# Fitting a nanobody to the surface of an algal ubiquitin-like domain

A protein surface that mixes greasy and polar groups poses a problem of compromise: a binder must cover the hydrocarbon without stranding charges or hydrogen-bonding groups away from water. The site here, on a ubiquitin-like domain-containing protein from Sphaeropleales, set valines, a leucine and a phenylalanine among glutamates, amides and exposed backbone.

Target sequence: MIQLRLRHPNGDIGPFEVVESLTISQVKEVTFSQWPTEGPLSKENPTSASELRILCAGKFLENGKQLKDYRKEMGDPDAGAVVTMHVLVRPAAAGKAAAKDADDAAKQKSGCGCVIC

Starting nanobody (VHH): EVQLVESGGGLVQAGGSLRLSCAASGRTSSILYIGWFRQAPGKERTFVARIMWGRDVTYYADSVKGRFTISRDNAKNTVYLQMNSLKPEDTAIYYCAAQLLSNPGDDYAYWGQGTQVTVSS

All structures and binding effects described here were computed, and none was measured. Numbering runs sequentially along each chain rather than following an antibody scheme. Each variant was compared with its parent, the best design up to that point.

## 1. Positions 32 and 55

The first variant changed L to N at position 32 in CDR1 and R to V at position 55 in CDR2. The binder's L32 had packed on target V30, while R55 lay against target F32 and hydrogen-bonded to its backbone and to N45.

The pair was predicted to weaken binding greatly, and no reliable pose emerged. A hydrophobic contact and a polar network were altered at once, so neither could be singled out.

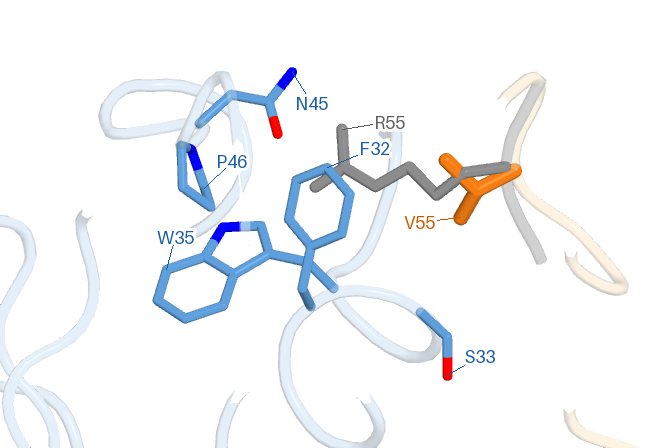
R to V at position 55, overlaid on the parent's pose, with the old side chain gray, the new one orange, and target F32, S33, W35, N45 and P46 blue. In every panel, a dashed line is a polar contact in that particular model; the text follows the consensus of the predictions, so the two can differ.

## 2. Position 33

Next came Y to Q at position 33 in CDR1, where the tyrosine both packed on target E29 and hydrogen-bonded to it.

Binding was predicted to weaken sharply, leaving the placement uncertain. Glutamine can donate a hydrogen bond, but probably could not reproduce the ring's reach and broad packing surface.

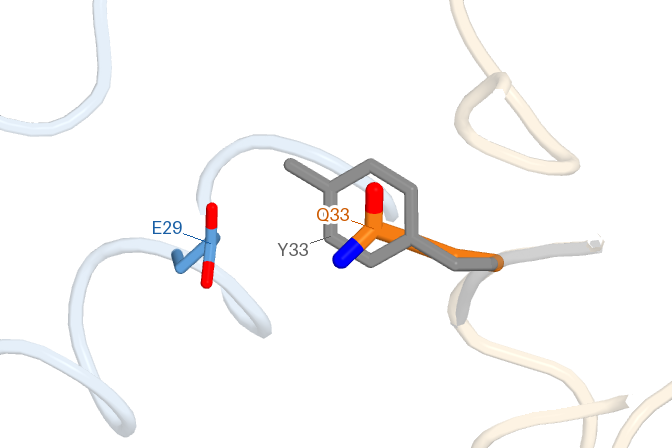
Y to Q at position 33, overlaid on the parent's pose near target E29.

## 3. Positions 32 and 102

This variant combined L to K at position 32 with S to A at position 102 in CDR3. The leucine had rested on target V30, and the serine made a backbone-to-backbone hydrogen bond with target V19.

Predicted binding fell steeply, with no trustworthy pose. Alanine retains the necessary backbone atoms, so a charge beside V30 was a plausible culprit, though the changes were not separated.

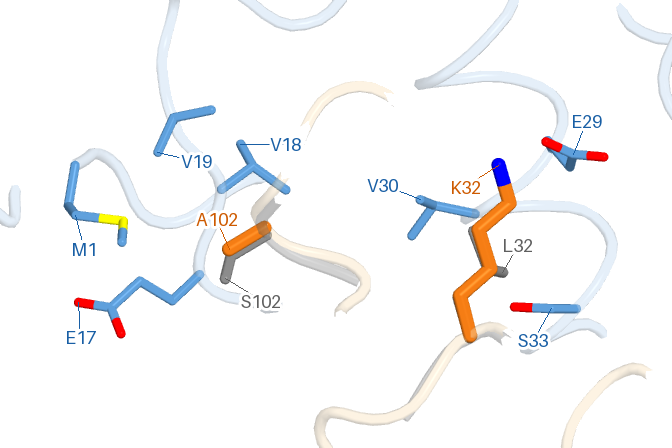
L to K at position 32 and S to A at position 102, overlaid on the parent's pose near target V19 and V30.

## 4. Position 57

V to T at position 57 replaced a CDR2 valine that packed on target F32.

Predicted binding was essentially unchanged, and the parent was retained. Threonine only grazed F32. It has nearly valine's shape, and the tolerance of its hydroxyl suggested a peripheral contact.

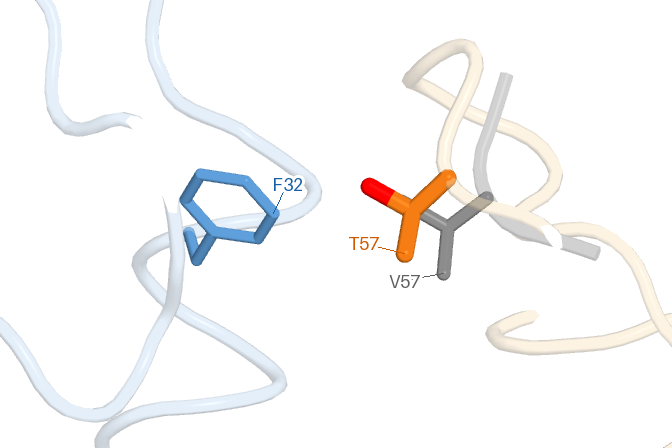
V to T at position 57, beside target F32.

## 5. Position 32

L to N at position 32 was now made alone, replacing the leucine on target V30.

This was enough to weaken predicted binding severely, and the complex could not be modelled with confidence. An amide is similar in size to leucine's side chain but prefers water, so the position probably needed hydrocarbon against the valine.

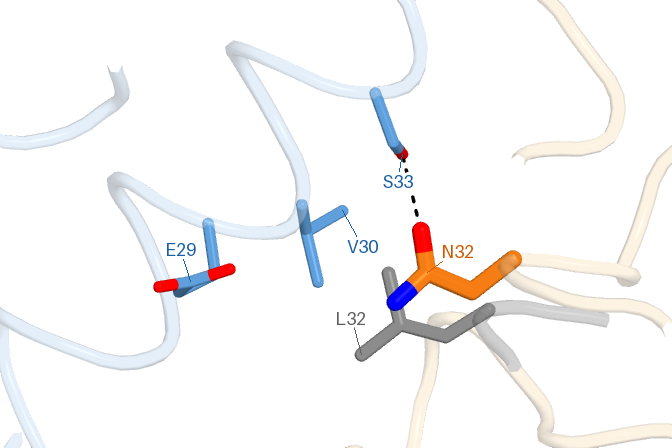
L to N at position 32, with target E29, V30 and S33.

## 6. Position 102

S to D at position 102 put an acid on the residue whose backbone paired with target V19.

The change was predicted to weaken binding and gave no dependable pose. Pairing backbones brings the chains close, perhaps leaving a larger, charged side chain too little room or water.

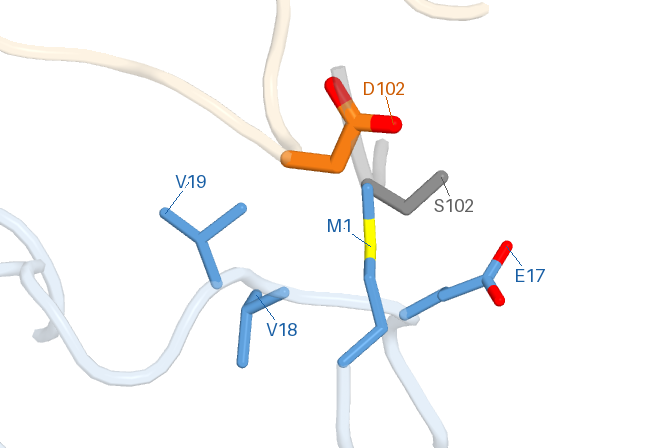
S to D at position 102, with target M1, E17, V18 and V19.

## 7. Position 105

G to K at position 105 added a long, basic side chain in CDR3, where glycine had only brushed target Q26.

The prediction showed no appreciable change in binding, so the parent stayed. Lysine also merely brushed Q26 and presumably remained largely in solvent.

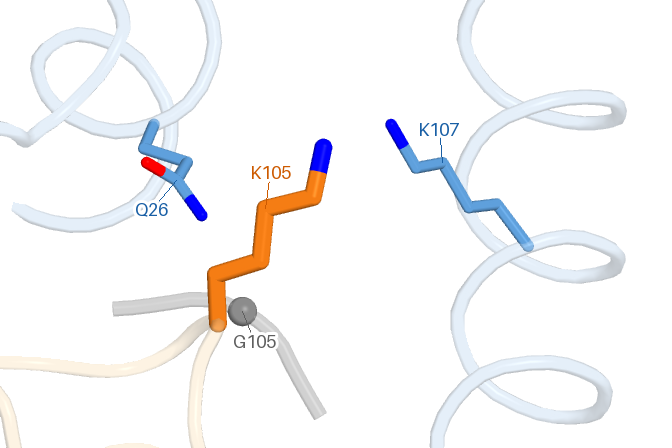
G to K at position 105, with the parent overlaid on the new pose near target Q26 and K107.

## 8. Positions 33 and 104

Y to N at position 33 was paired with P to L at position 104. The tyrosine had engaged target E29, and the CDR3 proline packed on target V19, L22 and Q26.

Together they were predicted to weaken binding drastically, and the pose became unreliable. Given variant 2, losing the tyrosine could have sufficed, which left the leucine's effect unknown.

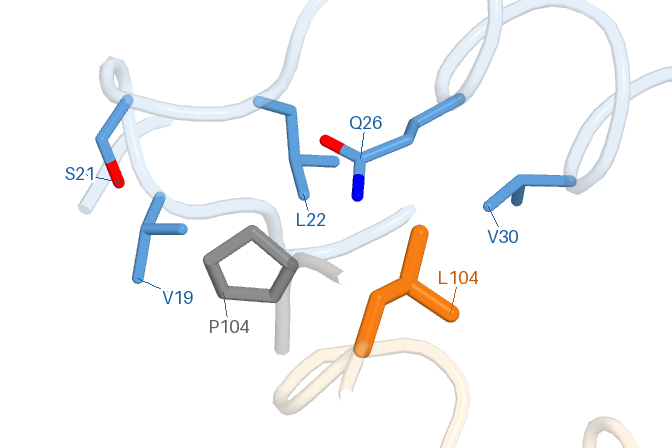
P to L at position 104, with target V19, S21, L22, Q26 and V30.

## 9. Position 104

P to E at position 104 altered only the residue lying on target V19, L22 and Q26.

A large loss of binding was predicted, with no well-defined pose. A carboxylate was probably too costly to shelter against this mostly nonpolar patch.

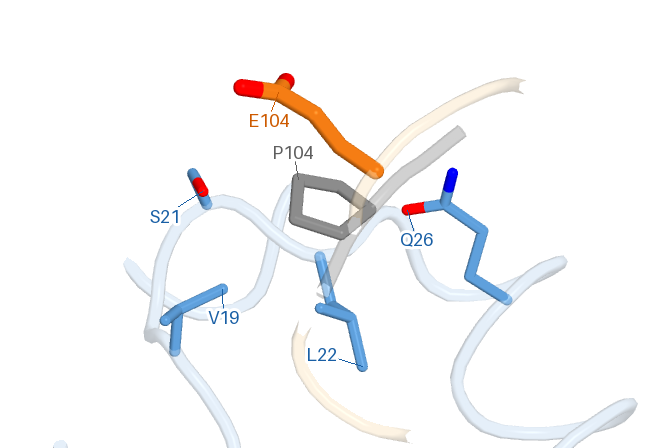
P to E at position 104, overlaid on the parent's pose near target V19, S21, L22 and Q26.

## 10. Position 102

S to I at position 102 introduced a branched hydrophobe at the backbone pairing with target V19.

Predicted binding weakened. Isoleucine made only glancing contact with target M1, E17, V18, V19 and L22, and the hydrogen bond was gone. Since aspartate had also fared poorly, size seemed a likelier common cause than charge.

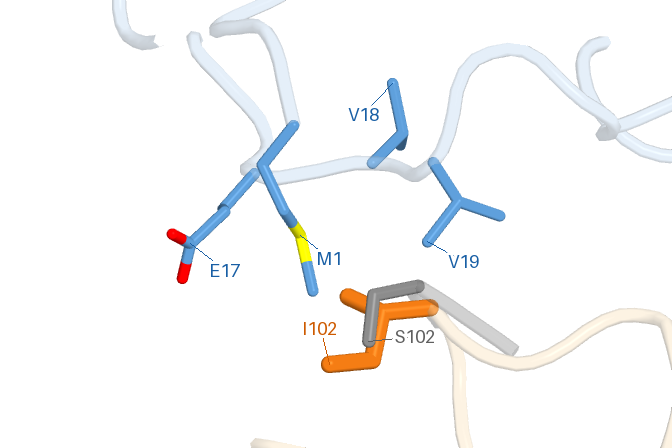
S to I at position 102, with target M1, E17, V18 and V19.

## 11. Position 52

M to L at position 52 exchanged a CDR2 methionine that packed across target F32 and S33.

The swap was predicted to weaken binding greatly, and no convincing pose remained. Leucine is also hydrophobic, but shorter and branched, so methionine's reach and flexibility may have been what fitted it here.

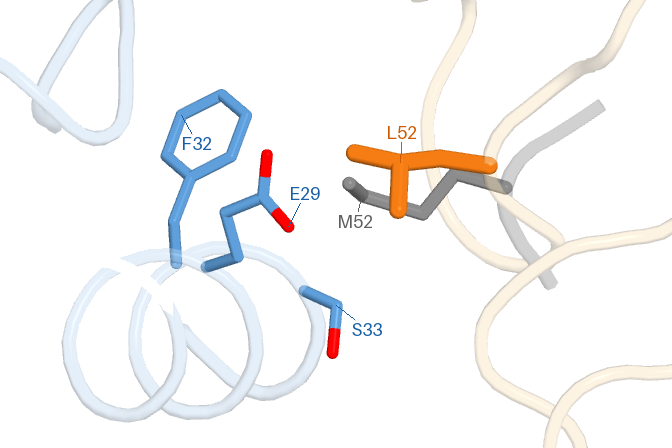
M to L at position 52, with target E29, F32 and S33.

## 12. Position 54

G to R at position 54 replaced a CDR2 glycine that made only faint contact with target S33.

This was predicted to strengthen binding, and the variant became the parent. Arginine packed on target Q34 and hydrogen-bonded to it. Its length probably let it add a partner without displacing an established contact.

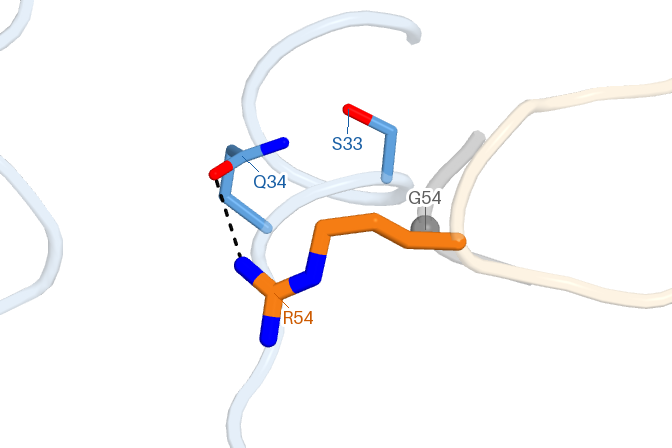
G to R at position 54, with target S33 and Q34.

## 13. Position 55

R to L at position 55 followed. In the new parent, R55 packed on target F32 and S33 and hydrogen-bonded to N45 and the backbones of F32 and P46.

Binding was predicted to weaken markedly, with the pose left in doubt. Leucine offers packing surface but no side-chain donors, suggesting that arginine's polar network mattered.

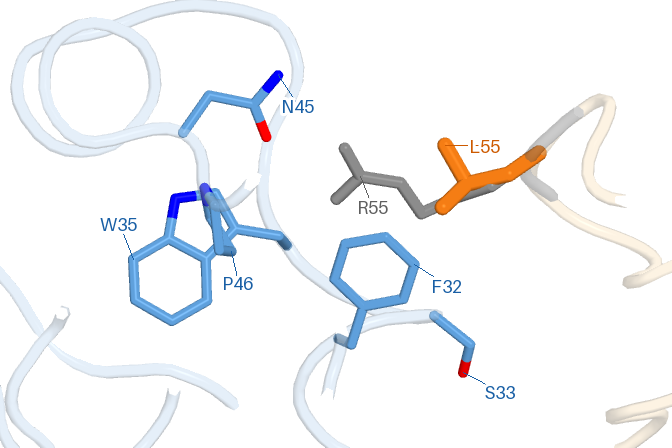
R to L at position 55, overlaid on the parent's pose near target F32, S33, W35, N45 and P46.

## 14. Positions 103 and 104

N to T at position 103 came with P to A at position 104. The asparagine had skimmed target V19 and L22, while the proline now packed on L22 and Q26.

The combination was predicted to strengthen binding, and both changes were carried forward. Threonine still only skimmed V19 and L22, and alanine kept just the L22 packing. These contacts did not explain the gain, nor could either change be credited alone. Proline itself was evidently dispensable in this setting.

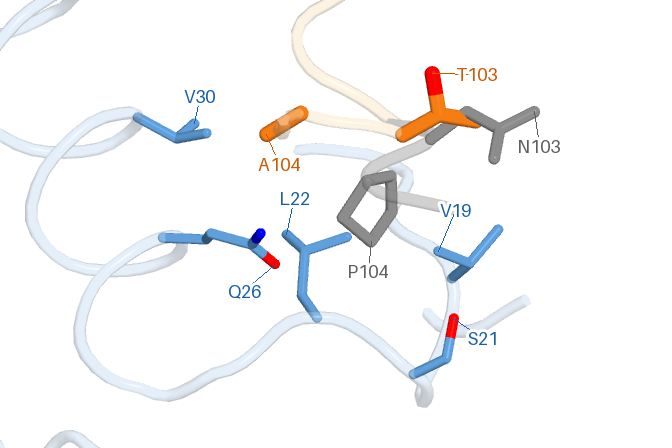
N to T at position 103 and P to A at position 104, with target V19, S21, L22, Q26 and V30.

## 15. Position 59

Y to I at position 59 removed a CDR2 ring that lightly touched target E29.

Predicted binding stayed about level, and the change was not kept. Isoleucine made no persistent target contact, so this tyrosine, unlike the binder's Y33, appeared to contribute little.

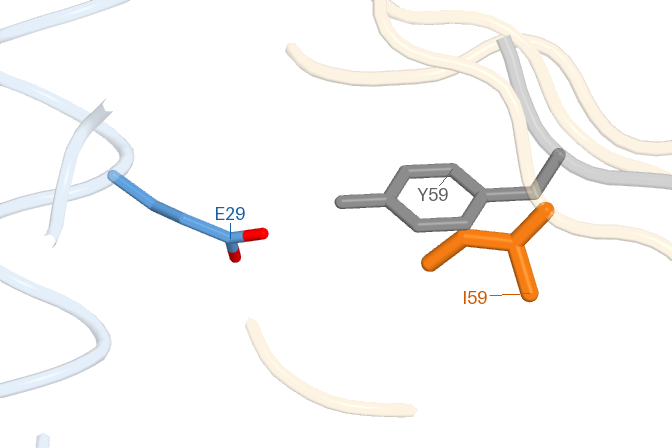
Y to I at position 59, near target E29.

## 16. Position 52

M to S at position 52 shortened the side chain spanning target F32 and S33.

The model predicted much weaker binding and settled on no reliable pose. Serine presumably left that surface uncovered. Together with the leucine result, this pointed to a need for both length and shape.

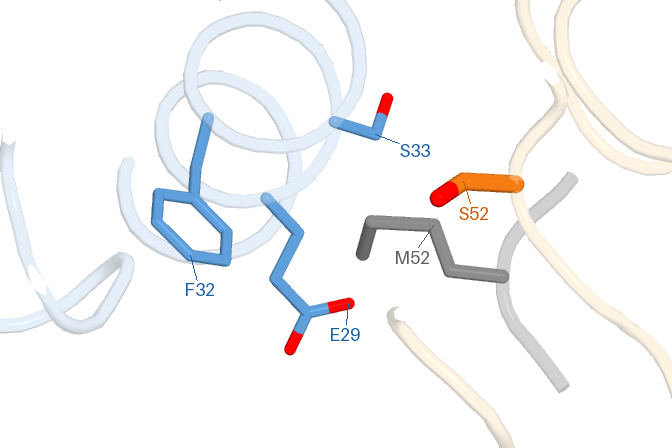
M to S at position 52, with target E29, F32 and S33.

## 17. Position 99

Q to L at position 99 changed a CDR3 residue with no lasting target contact.

Stronger binding was predicted, making this the new parent. Leucine had no steady contact either, but the binder's T103 now packed on target V19. The benefit may have come indirectly, through the loop's conformation.

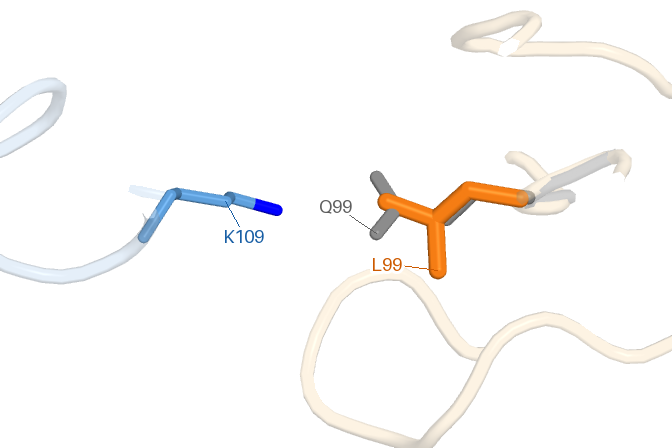
Q to L at position 99, with the parent overlaid on the new pose and target K109 drawn.

## 18. Positions 55 and 106

R to H at position 55 accompanied D to E at position 106 in CDR3. The arginine had packed on target F32 and S33 and hydrogen-bonded to N45 and the P46 backbone. The aspartate had no consistent partner.

This pair was predicted to weaken binding substantially. Histidine kept the packing and bonded to the F32 backbone but lost N45 and P46, while glutamate grazed target S21. Histidine's shorter reach was the likelier cause, although it was not tested alone.

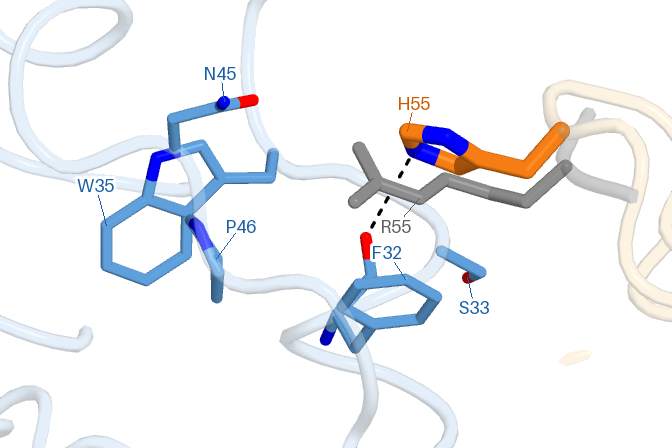
R to H at position 55, with target F32, S33, W35, N45 and P46.

## 19. Position 102

S to F at position 102 replaced a serine that now packed on target M1 as well as pairing with the V19 backbone.

Predicted binding dropped sharply. The ring packed on target F16, V18 and V30, and the pose shifted. The binder's G105 gained a backbone hydrogen bond to target Q26, but the V19 hydrogen bond and the packing of T103 were lost. Bulk had apparently pushed the loop out of its close fit.

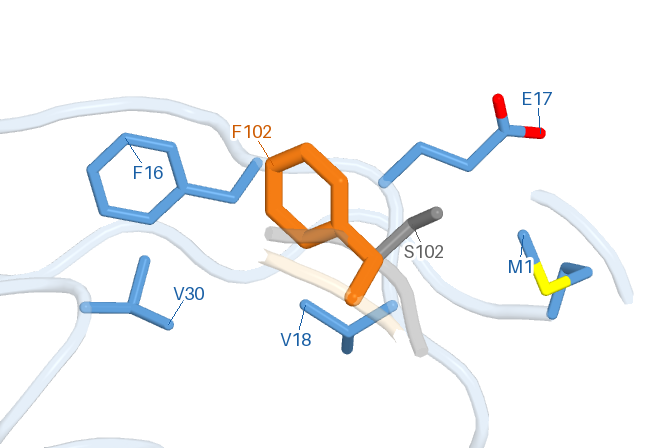
S to F at position 102, with target M1, F16, E17, V18 and V30.

## The resulting design

The best design was variant 17, carrying G to R at position 54, Q to L at position 99, N to T at position 103 and P to A at position 104. It was predicted to bind far more strongly than the starting nanobody, with a confidently modelled interface.

Final sequence: EVQLVESGGGLVQAGGSLRLSCAASGRTSSILYIGWFRQAPGKERTFVARIMWRRDVTYYADSVKGRFTISRDNAKNTVYLQMNSLKPEDTAIYYCAALLLSTAGDDYAYWGQGTQVTVSS

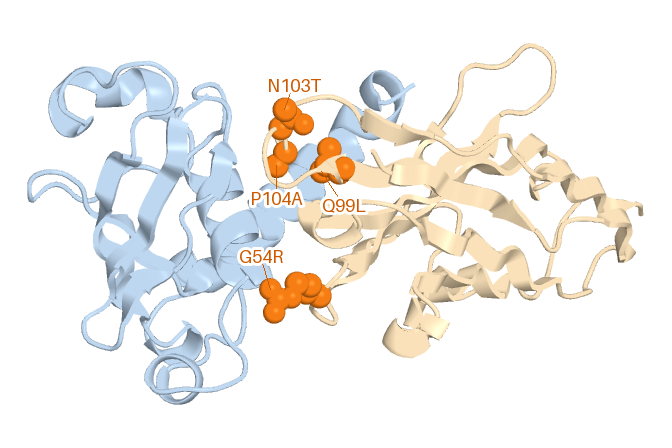
The final complex, with the target pale blue, the binder pale orange and the side chains that differ from the start as orange spheres.

## What this target wants from a binder

Along the target's helix, the predictions favored leucine at binder position 32 against V30, tyrosine at 33 against E29, and methionine at 52 across F32 and S33. They also favored two arginines, one at 54 engaging Q34 and one at 55 reaching N45 and the P46 backbone. The binder's L101 packed on V30 and Q34 but was never varied.

In CDR3, they favored a small serine at 102, pairing backbones with target V19, followed by threonine and alanine as a pair and supported by leucine at 99. Positions 57, 59 and 105 each tolerated the one substitution tried.

The predictions argued against polar residues at 32, larger ones at 102, an acid at 104, and shorter substitutes at 33, 52 or 55. Extra hydrophobic contact was not favored when it came at the cost of the backbone hydrogen bond to target V19.